Biochemist: The target is a bacterial 3-hydroxyacyl-ACP dehydratase: MRLTNGLFIIESIQDTEGGFEAVLRTNPEHPIYKAHFPGSPITPGVCIIQAAGELLEKILNRKLYLKTVKNVKFLSVIIPEEGKKIRYSFSNIAEDENGVKTQVVVSDDSTVYAKISLIFSNERL

The starting design is a 77-residue minibinder: EKTIEIEVTFYEDGTITVTVKVYDDDENKVKLYTYEDNGKKYIILVTKYVYKNKIIIDVLIKDEDGIPLKVIPIIKN

The two are predicted to dock like this:
């Protein structure tokens, strides 16, 4: 199922000078936070990456298959809060016959949460 | 050089178990695996990071179309 099954709610996607920017709302009521972790909700690192892929598919309007994750830095945990917004900034988007690669920064006004380099294939792995 | 090893087992009753071996406690890491079970292909994404002096390993199991099936958190001391 999609991560938009209520973990993050897409508020906007905009073109930027260097790429695209998506604004998402966190959902502290998502069932995953009961398991991750009781009394101390933090967003799973794999979900941060999964959201980037789902956003990029929406931005480019095509199916992509995650091939490589590199240069990953998890700089701060995303604690879900009512009304909290985070940004996914996509830059250096490069497409060729085999797929798409991009750099992603996940942040809000005060905090950088993650920096990730992603490579996707146009075809199933 | 390996920093994380992972084994995923799919049982006939639908149970999925994950065994993780960590060789380096201090490193942020992401690993992507492809598993096949009974002709079905799965994509496994693993992240490792440190929070409040604990190693947190998250495992995301996806089908071959990249649709999330399950998230399994694992804490190492």
């Amino acid at each position: 199922m999609r991560l938009t099954n209520g973990l993050f709610i897409i508020e906007s996607i905009q073109d930027t000078e260097g790429g695209f920017e998506a604004v998402l709302r966190t959902n502290p009521e998502h069932p995953i936070y009961k398991a991750h972790f009781p009394g101390s909700p933090i967003t799973p690192g794999v979900c941060i990456i999964q959201a980037a892929g789902e956003l990029l598919e929406k931005i480019l309007n095509r199916k992509l298959y995650l091939k490589t994750v590199k240069n990953v830095k998890f700089l701060s945990v995303i604690i879900p809060e009512e009304g909290k917004k985070i940004r996914y900034s996509f830059s250096n988007i490069a497409e060729d016959e085999n797929g798409v690669k991009t750099q992603v920064v996940v942040s809000d006004d005060s905090t950088v949460y993650a920096k990730i380099s992603l490579i996707f294939s146009n075809e199933r792995l | 050089e390996k920093t994380i090893e992972i084994e995923v087992t799919f049982y006939e009753d639908g149970t999925i178990t994950v065994t993780v071996k960590v060789y380096d406690d201090d490193e942020n890491k992401v690993k992507l695996y492809t598993y096949e079970d009974n002709g079905k292909k799965y994509i496994i994404l693993v992240t490792k990071y440190v929070y409040k002096n604990k190693i947190i390993i998250d495992v995301l199991i996806k089908d071959e179309d990249g649709i999330p099936l399950k998230v399994i958190p694992i804490i190492k001391n």

How does it sit?

Structural biologist: All structures and binding effects here are computed, not measured. The binder lays its strands across the target. Binder L45, T47 and L60 surround target V46, while binder D58 hydrogen-bonds to target H36 and the G45 backbone. Binder I56, P73 and I75 meet target F37, and binder K62 and G66 hydrogen-bond to target Q50.

Biochemist: Are the binder substitutions L32Y, L60V and V71F tolerated together?

Structural biologist: No, predicted affinity falls sharply. On the binder's strands, Y32 adds a hydrogen bond to the target's L66 backbone and F71 reaches more residues, but the shorter V60 leaves target Q50. Binder G66 and P68 lose Q50 too, which may outweigh the gains.

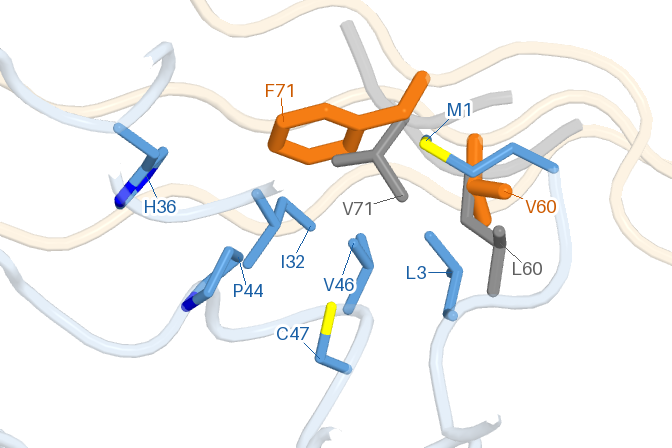
V71F and L60V near target I32, H36 and V46, with old side chains gray, new ones orange and target residues blue. These views use one predicted model apiece and draw its polar contacts as dashes; the discussion ignores those that don't recur across predictions.

Biochemist: Do N28E and L60F bring stronger binding than the running best?

Structural biologist: No, modelled binding weakens greatly. The binder's loop residue E28 settles against target F74, and its F60 retains target V46 and Q50. Yet binder G66 and P68 again lose Q50, perhaps displaced by the ring.

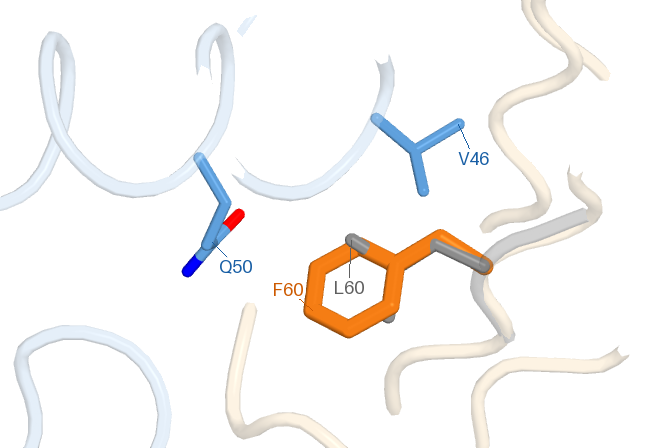
L60F with target V46 and Q50.

Biochemist: Do V30K and I56V weaken binding?

Structural biologist: Yes, the prediction is weaker. Binder V30 rests on the target's hydrophobic I49, V69 and V72, whereas lysine finds no lasting partner, plausibly because its charge suits that patch poorly. Binder V56 still meets target F37.

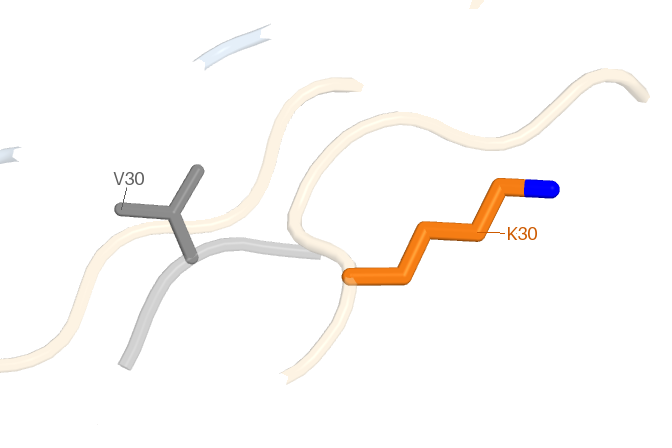
V30K, with the old binder overlaid on the new pose and no target residue near enough to draw.

Biochemist: How would a variant with D58Y, D65V and P73R fare?

Structural biologist: Likely far worse than the running best. Binder Y58 loses aspartate's hydrogen bonds to target H36 and G45, and binder R73 lets go of target F37. The salt bridge to target R124 passes from binder position 65 to E64, so the other losses may matter more.

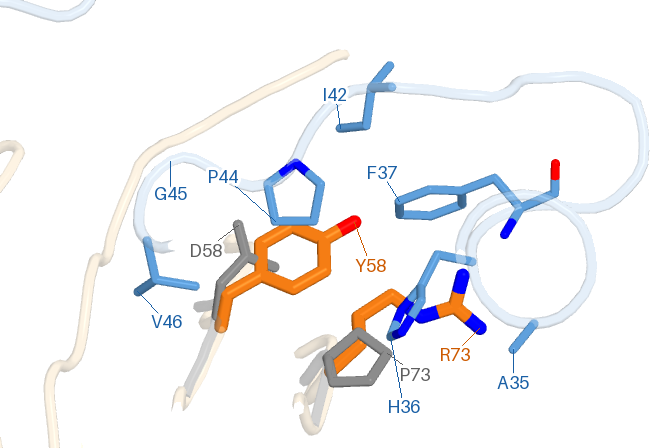
D58Y and P73R near target H36, F37 and G45.

Biochemist: What's the likely effect of K41R, D58E and E64I?

Structural biologist: Likely a loss in binding. Binder E58 keeps aspartate's hydrogen bonds and adds one to the target's V46 backbone. Binder R41 bonds to the target's L125 backbone, and binder I64 still touches target R124. These contacts don't explain the decline.

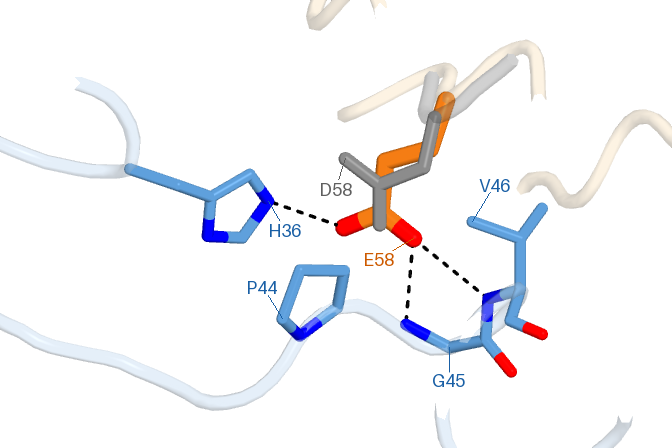
D58E with target H36, P44, G45 and V46.

Biochemist: Are K41L and I56K tolerated without loss of affinity?

Structural biologist: No, computed affinity drops steeply. Binder position 41 only grazes target L125 either way. Binder K56 still meets target F37, but replacing a branched hydrophobe with a flexible, charged chain may be costly there.

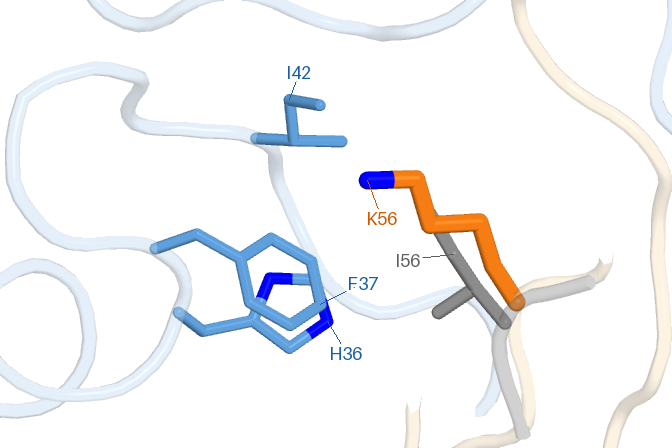
I56K beside target H36, F37 and I42.

Biochemist: Do Y51M, D65W and P68N strengthen binding?

Structural biologist: No, it is predicted to be much weaker. Binder M51 keeps target I42 but loses V77, and binder W65 cedes the salt bridge with target R124 to binder E64. Binder N68 still touches target Q50, but binder G66 loses its bond there, possibly because proline held the loop in shape.

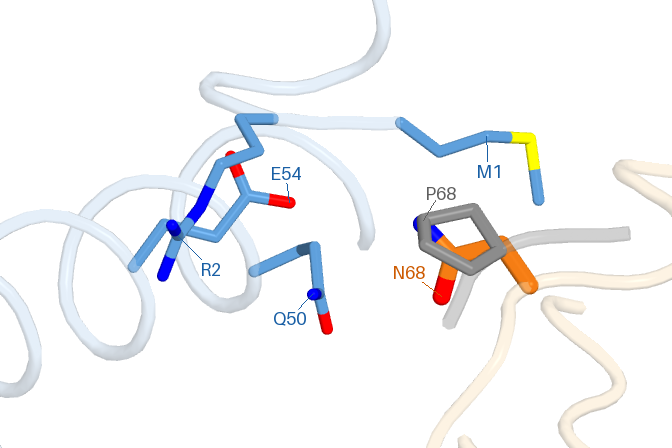
P68N near target M1, R2, Q50 and E54.

Biochemist: Do E27R, P73T and I75V weaken binding?

Structural biologist: No, they strengthen it in the prediction, and all three carry forward into the running best. The binder's loop residue R27 has no lasting target contact, while its T73 and V75 stay on target F37. Binder N28 gains a hydrogen bond to the target's F74 backbone. Threonine may suit a strand better than proline, but no substitution can be credited alone.

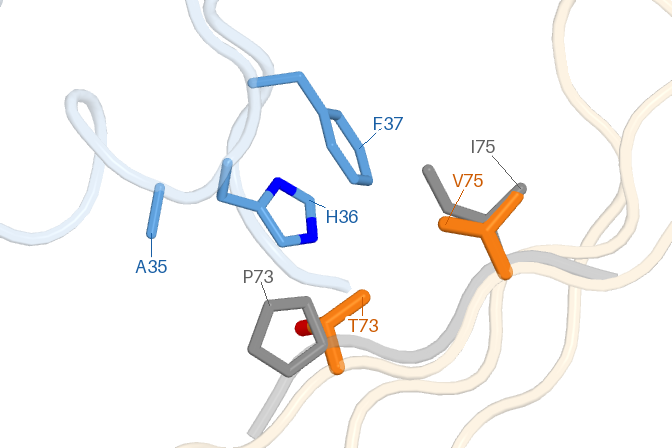
P73T and I75V with target A35, H36 and F37.

Biochemist: Were the binder now to carry L45D and Y51P, how would it fare?

Structural biologist: Likely worse than the running best. Binder L45 nestles against target V46 and I49, while aspartate hardly engages this nonpolar surface. Binder P51 loses target I42, and proline may also disturb the strand.

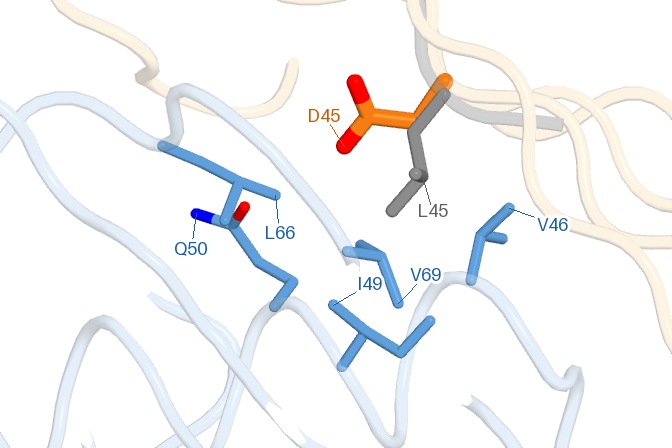
L45D near target V46, I49 and L66.

Biochemist: What should we expect from N28V, V30L and V71L?

Structural biologist: Probably a loss in binding. Binder V28 cannot make asparagine's side-chain hydrogen bonds, and the link to target F74 disappears. Binder L30, though larger, loses target I49. Binder L71 adds target P44, apparently without compensating.

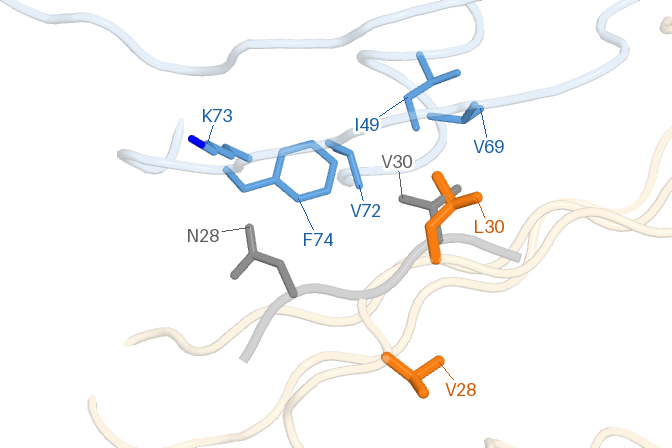
V30L and N28V near target I49, V69, V72 and F74.

Biochemist: Are N28R, V59L and I67V tolerated?

Structural biologist: No, predicted affinity declines. Binder R28 also gives up the bond to target F74, and binder V30 slips off target I49. Binder positions 59 and 67 merely brush the target before and after, making position 28 the likelier cause.

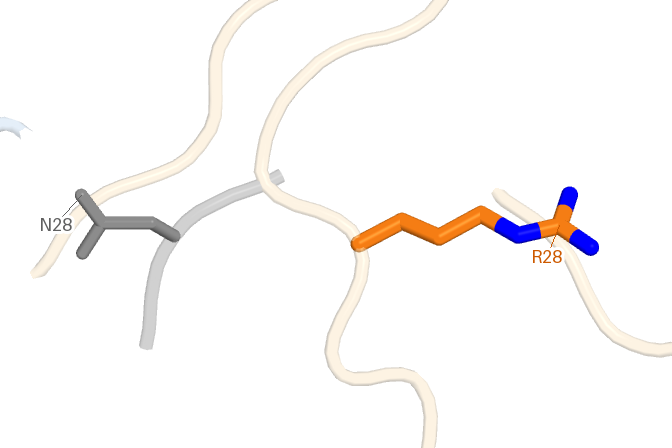
N28R, with the old binder superimposed on the new pose and no target residue within drawing range.

Biochemist: Do P68F and V71Y give stronger binding than the running best?

Structural biologist: No, computed binding is far weaker. Binder F68 leaves target Q50, and binder G66 loses its bond there. Binder Y71 hydrogen-bonds to target H36, but binder D58 no longer nestles against that histidine, suggesting the ring intrudes.

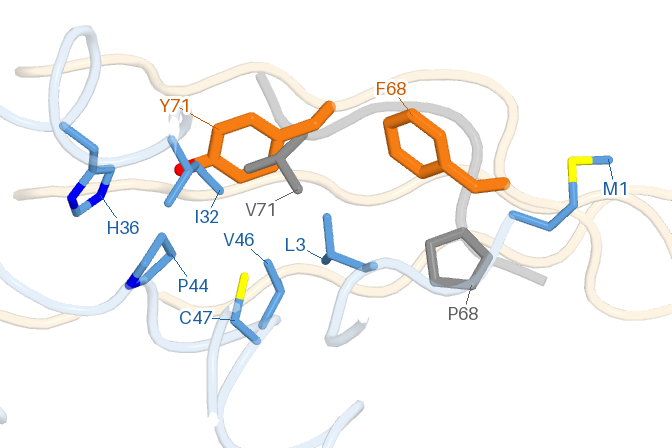
V71Y and P68F near target M1, L3, I32 and H36.

Biochemist: Do I67L and V71I weaken binding?

Structural biologist: No, predicted binding looks unaffected, and the running best stays. Binder L67 sits more firmly against target M1, and binder I71 touches target I32 as valine does. Both preserve the aliphatic chemistry.

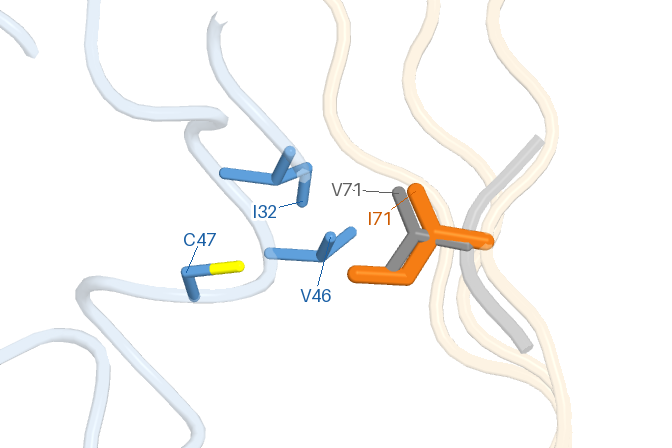
V71I with target I32, V46 and C47.

Biochemist: How would L45I and I56R fare against the running best?

Structural biologist: Likely much worse. Binder I45 keeps target V46 but loses I49, and binder R56 moves from target F37 to I42. As with lysine, a positive charge at 56 accompanies a large predicted loss, though neither appears alone.

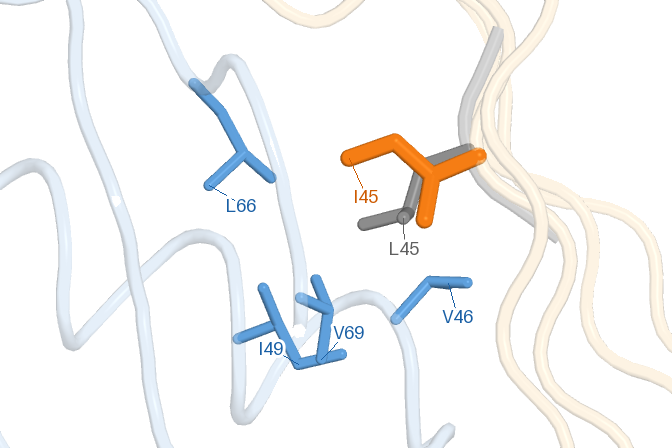
L45I near target V46, I49, L66 and V69.

Biochemist: What's the likely effect of N28D, T73N and V75I?

Structural biologist: Likely weaker binding. Binder D28 retains the bond to target F74, and binder N73 and the restored I75 keep their target partners. The contacts offer no clear reason.

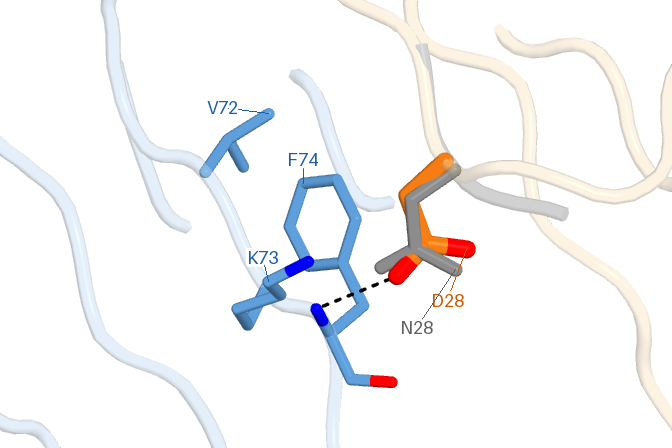
N28D beside target V72, K73 and F74.

Biochemist: Are D58E, P68Q and V75T tolerated?

Structural biologist: No, modelled affinity falls heavily. Binder E58 again bonds to the target's V46 backbone, but this time binder T47 loses its own bond there. Binder Q68 loosens from target M1 and Q50, and the more polar binder T75 scarcely reaches target F37. Any of these could contribute.

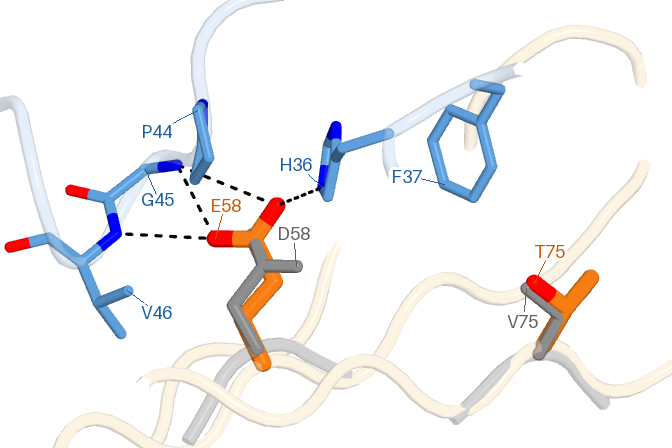
D58E and V75T near target H36, F37, G45 and V46.

Biochemist: Do D58V and L60H bring about stronger binding?

Structural biologist: No, expected binding weakens markedly. Binder V58 stays in place but cannot accept hydrogen bonds from target H36 and G45. Binder H60 puts a polar ring against target V46, and binder T47 loses its bond to that residue. The central polar network seems hard to replace.

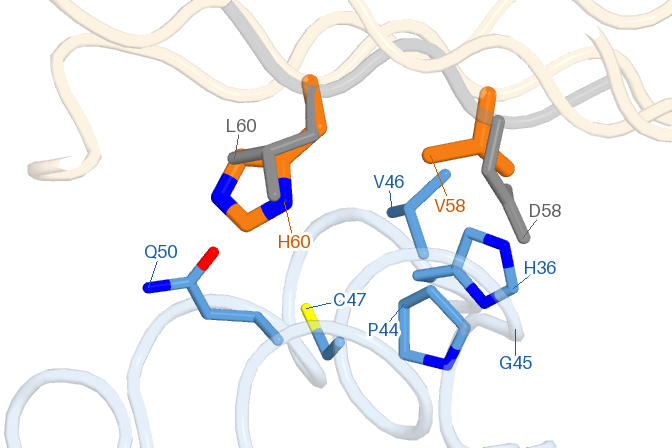
D58V and L60H with target H36, G45, V46 and Q50.

Biochemist: Do L32F and T73V weaken binding?

Structural biologist: Yes, according to the prediction. Binder F32 keeps target L66 but loses K67, so a ring may fit less well than leucine. Binder V73 keeps target H36 and F37, though without threonine's hydroxyl.

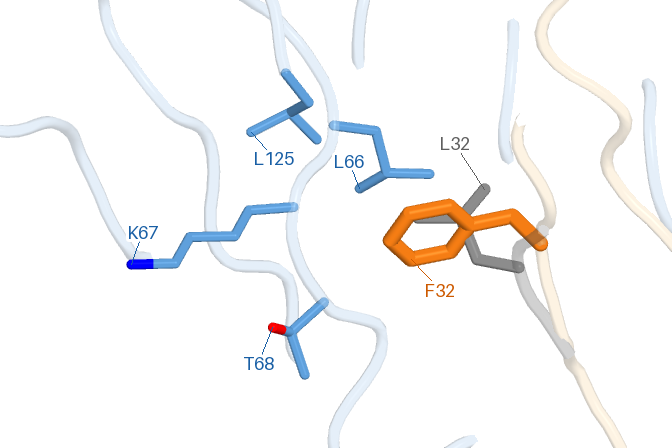
L32F near target L66, K67 and L125.

Biochemist: Were the binder to carry V30A and K62R, how would it fare?

Structural biologist: Likely better, so both carry forward. Binder A30 keeps only target V69, and binder R62 preserves the hydrogen bond to target Q50. Binder N28 now lies against target V72 and K73, and binder K41 bonds to the target's L125 backbone. Alanine may allow closer seating, but its effect can't be separated from arginine's.

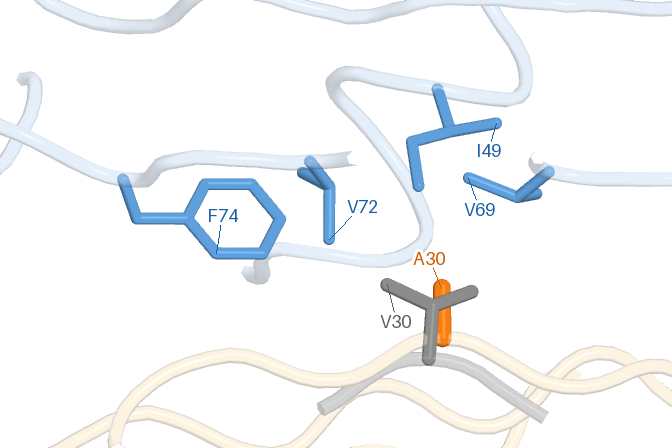
V30A near target I49, V69, V72 and F74.

Biochemist: Which design is best overall?

Structural biologist: That last variant, combining E27R, V30A, K62R, P73T and I75V: EKTIEIEVTFYEDGTITVTVKVYDDDRNKAKLYTYEDNGKKYIILVTKYVYKNKIIIDVLIRDEDGIPLKVITIVKN

It is predicted to bind far better than the start, with a confidently modelled interface.

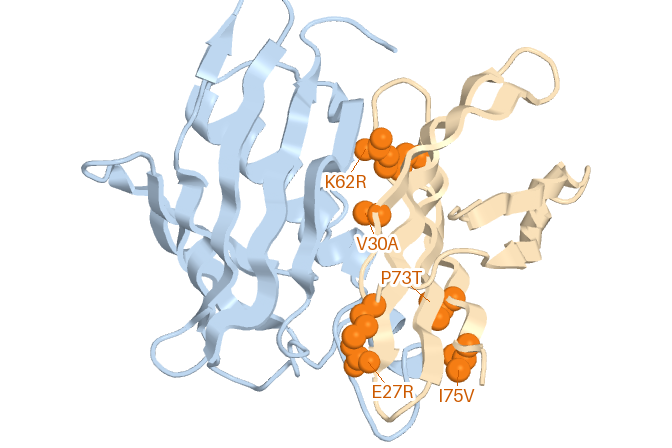
The final complex, with the target pale blue, the binder pale orange and side chains differing from the start as orange spheres.

Biochemist: What does this target want from a binder?

Structural biologist: Substitutions come in groups, so preferences at single positions are inferences. Centrally, the predictions favor binder D58 and T47 hydrogen-bonding to target H36 and the G45–V46 backbone, with leucines at binder 45 and 60 covering target V46. Target F37 suits binder I56, T73 and V75. Target Q50 pairs with a long basic residue at binder 62 and the loop containing binder G66 and P68.

Around the edges, they favor binder N28 by target F74, a small residue at binder 30, and binder L32, Y51 and valine or isoleucine at 71 for nonpolar contact. They disfavor charges at binder 30, 45 and 56, rings at 32, 60 and 71, and replacing D58 or P68, even when the variant gains new contacts.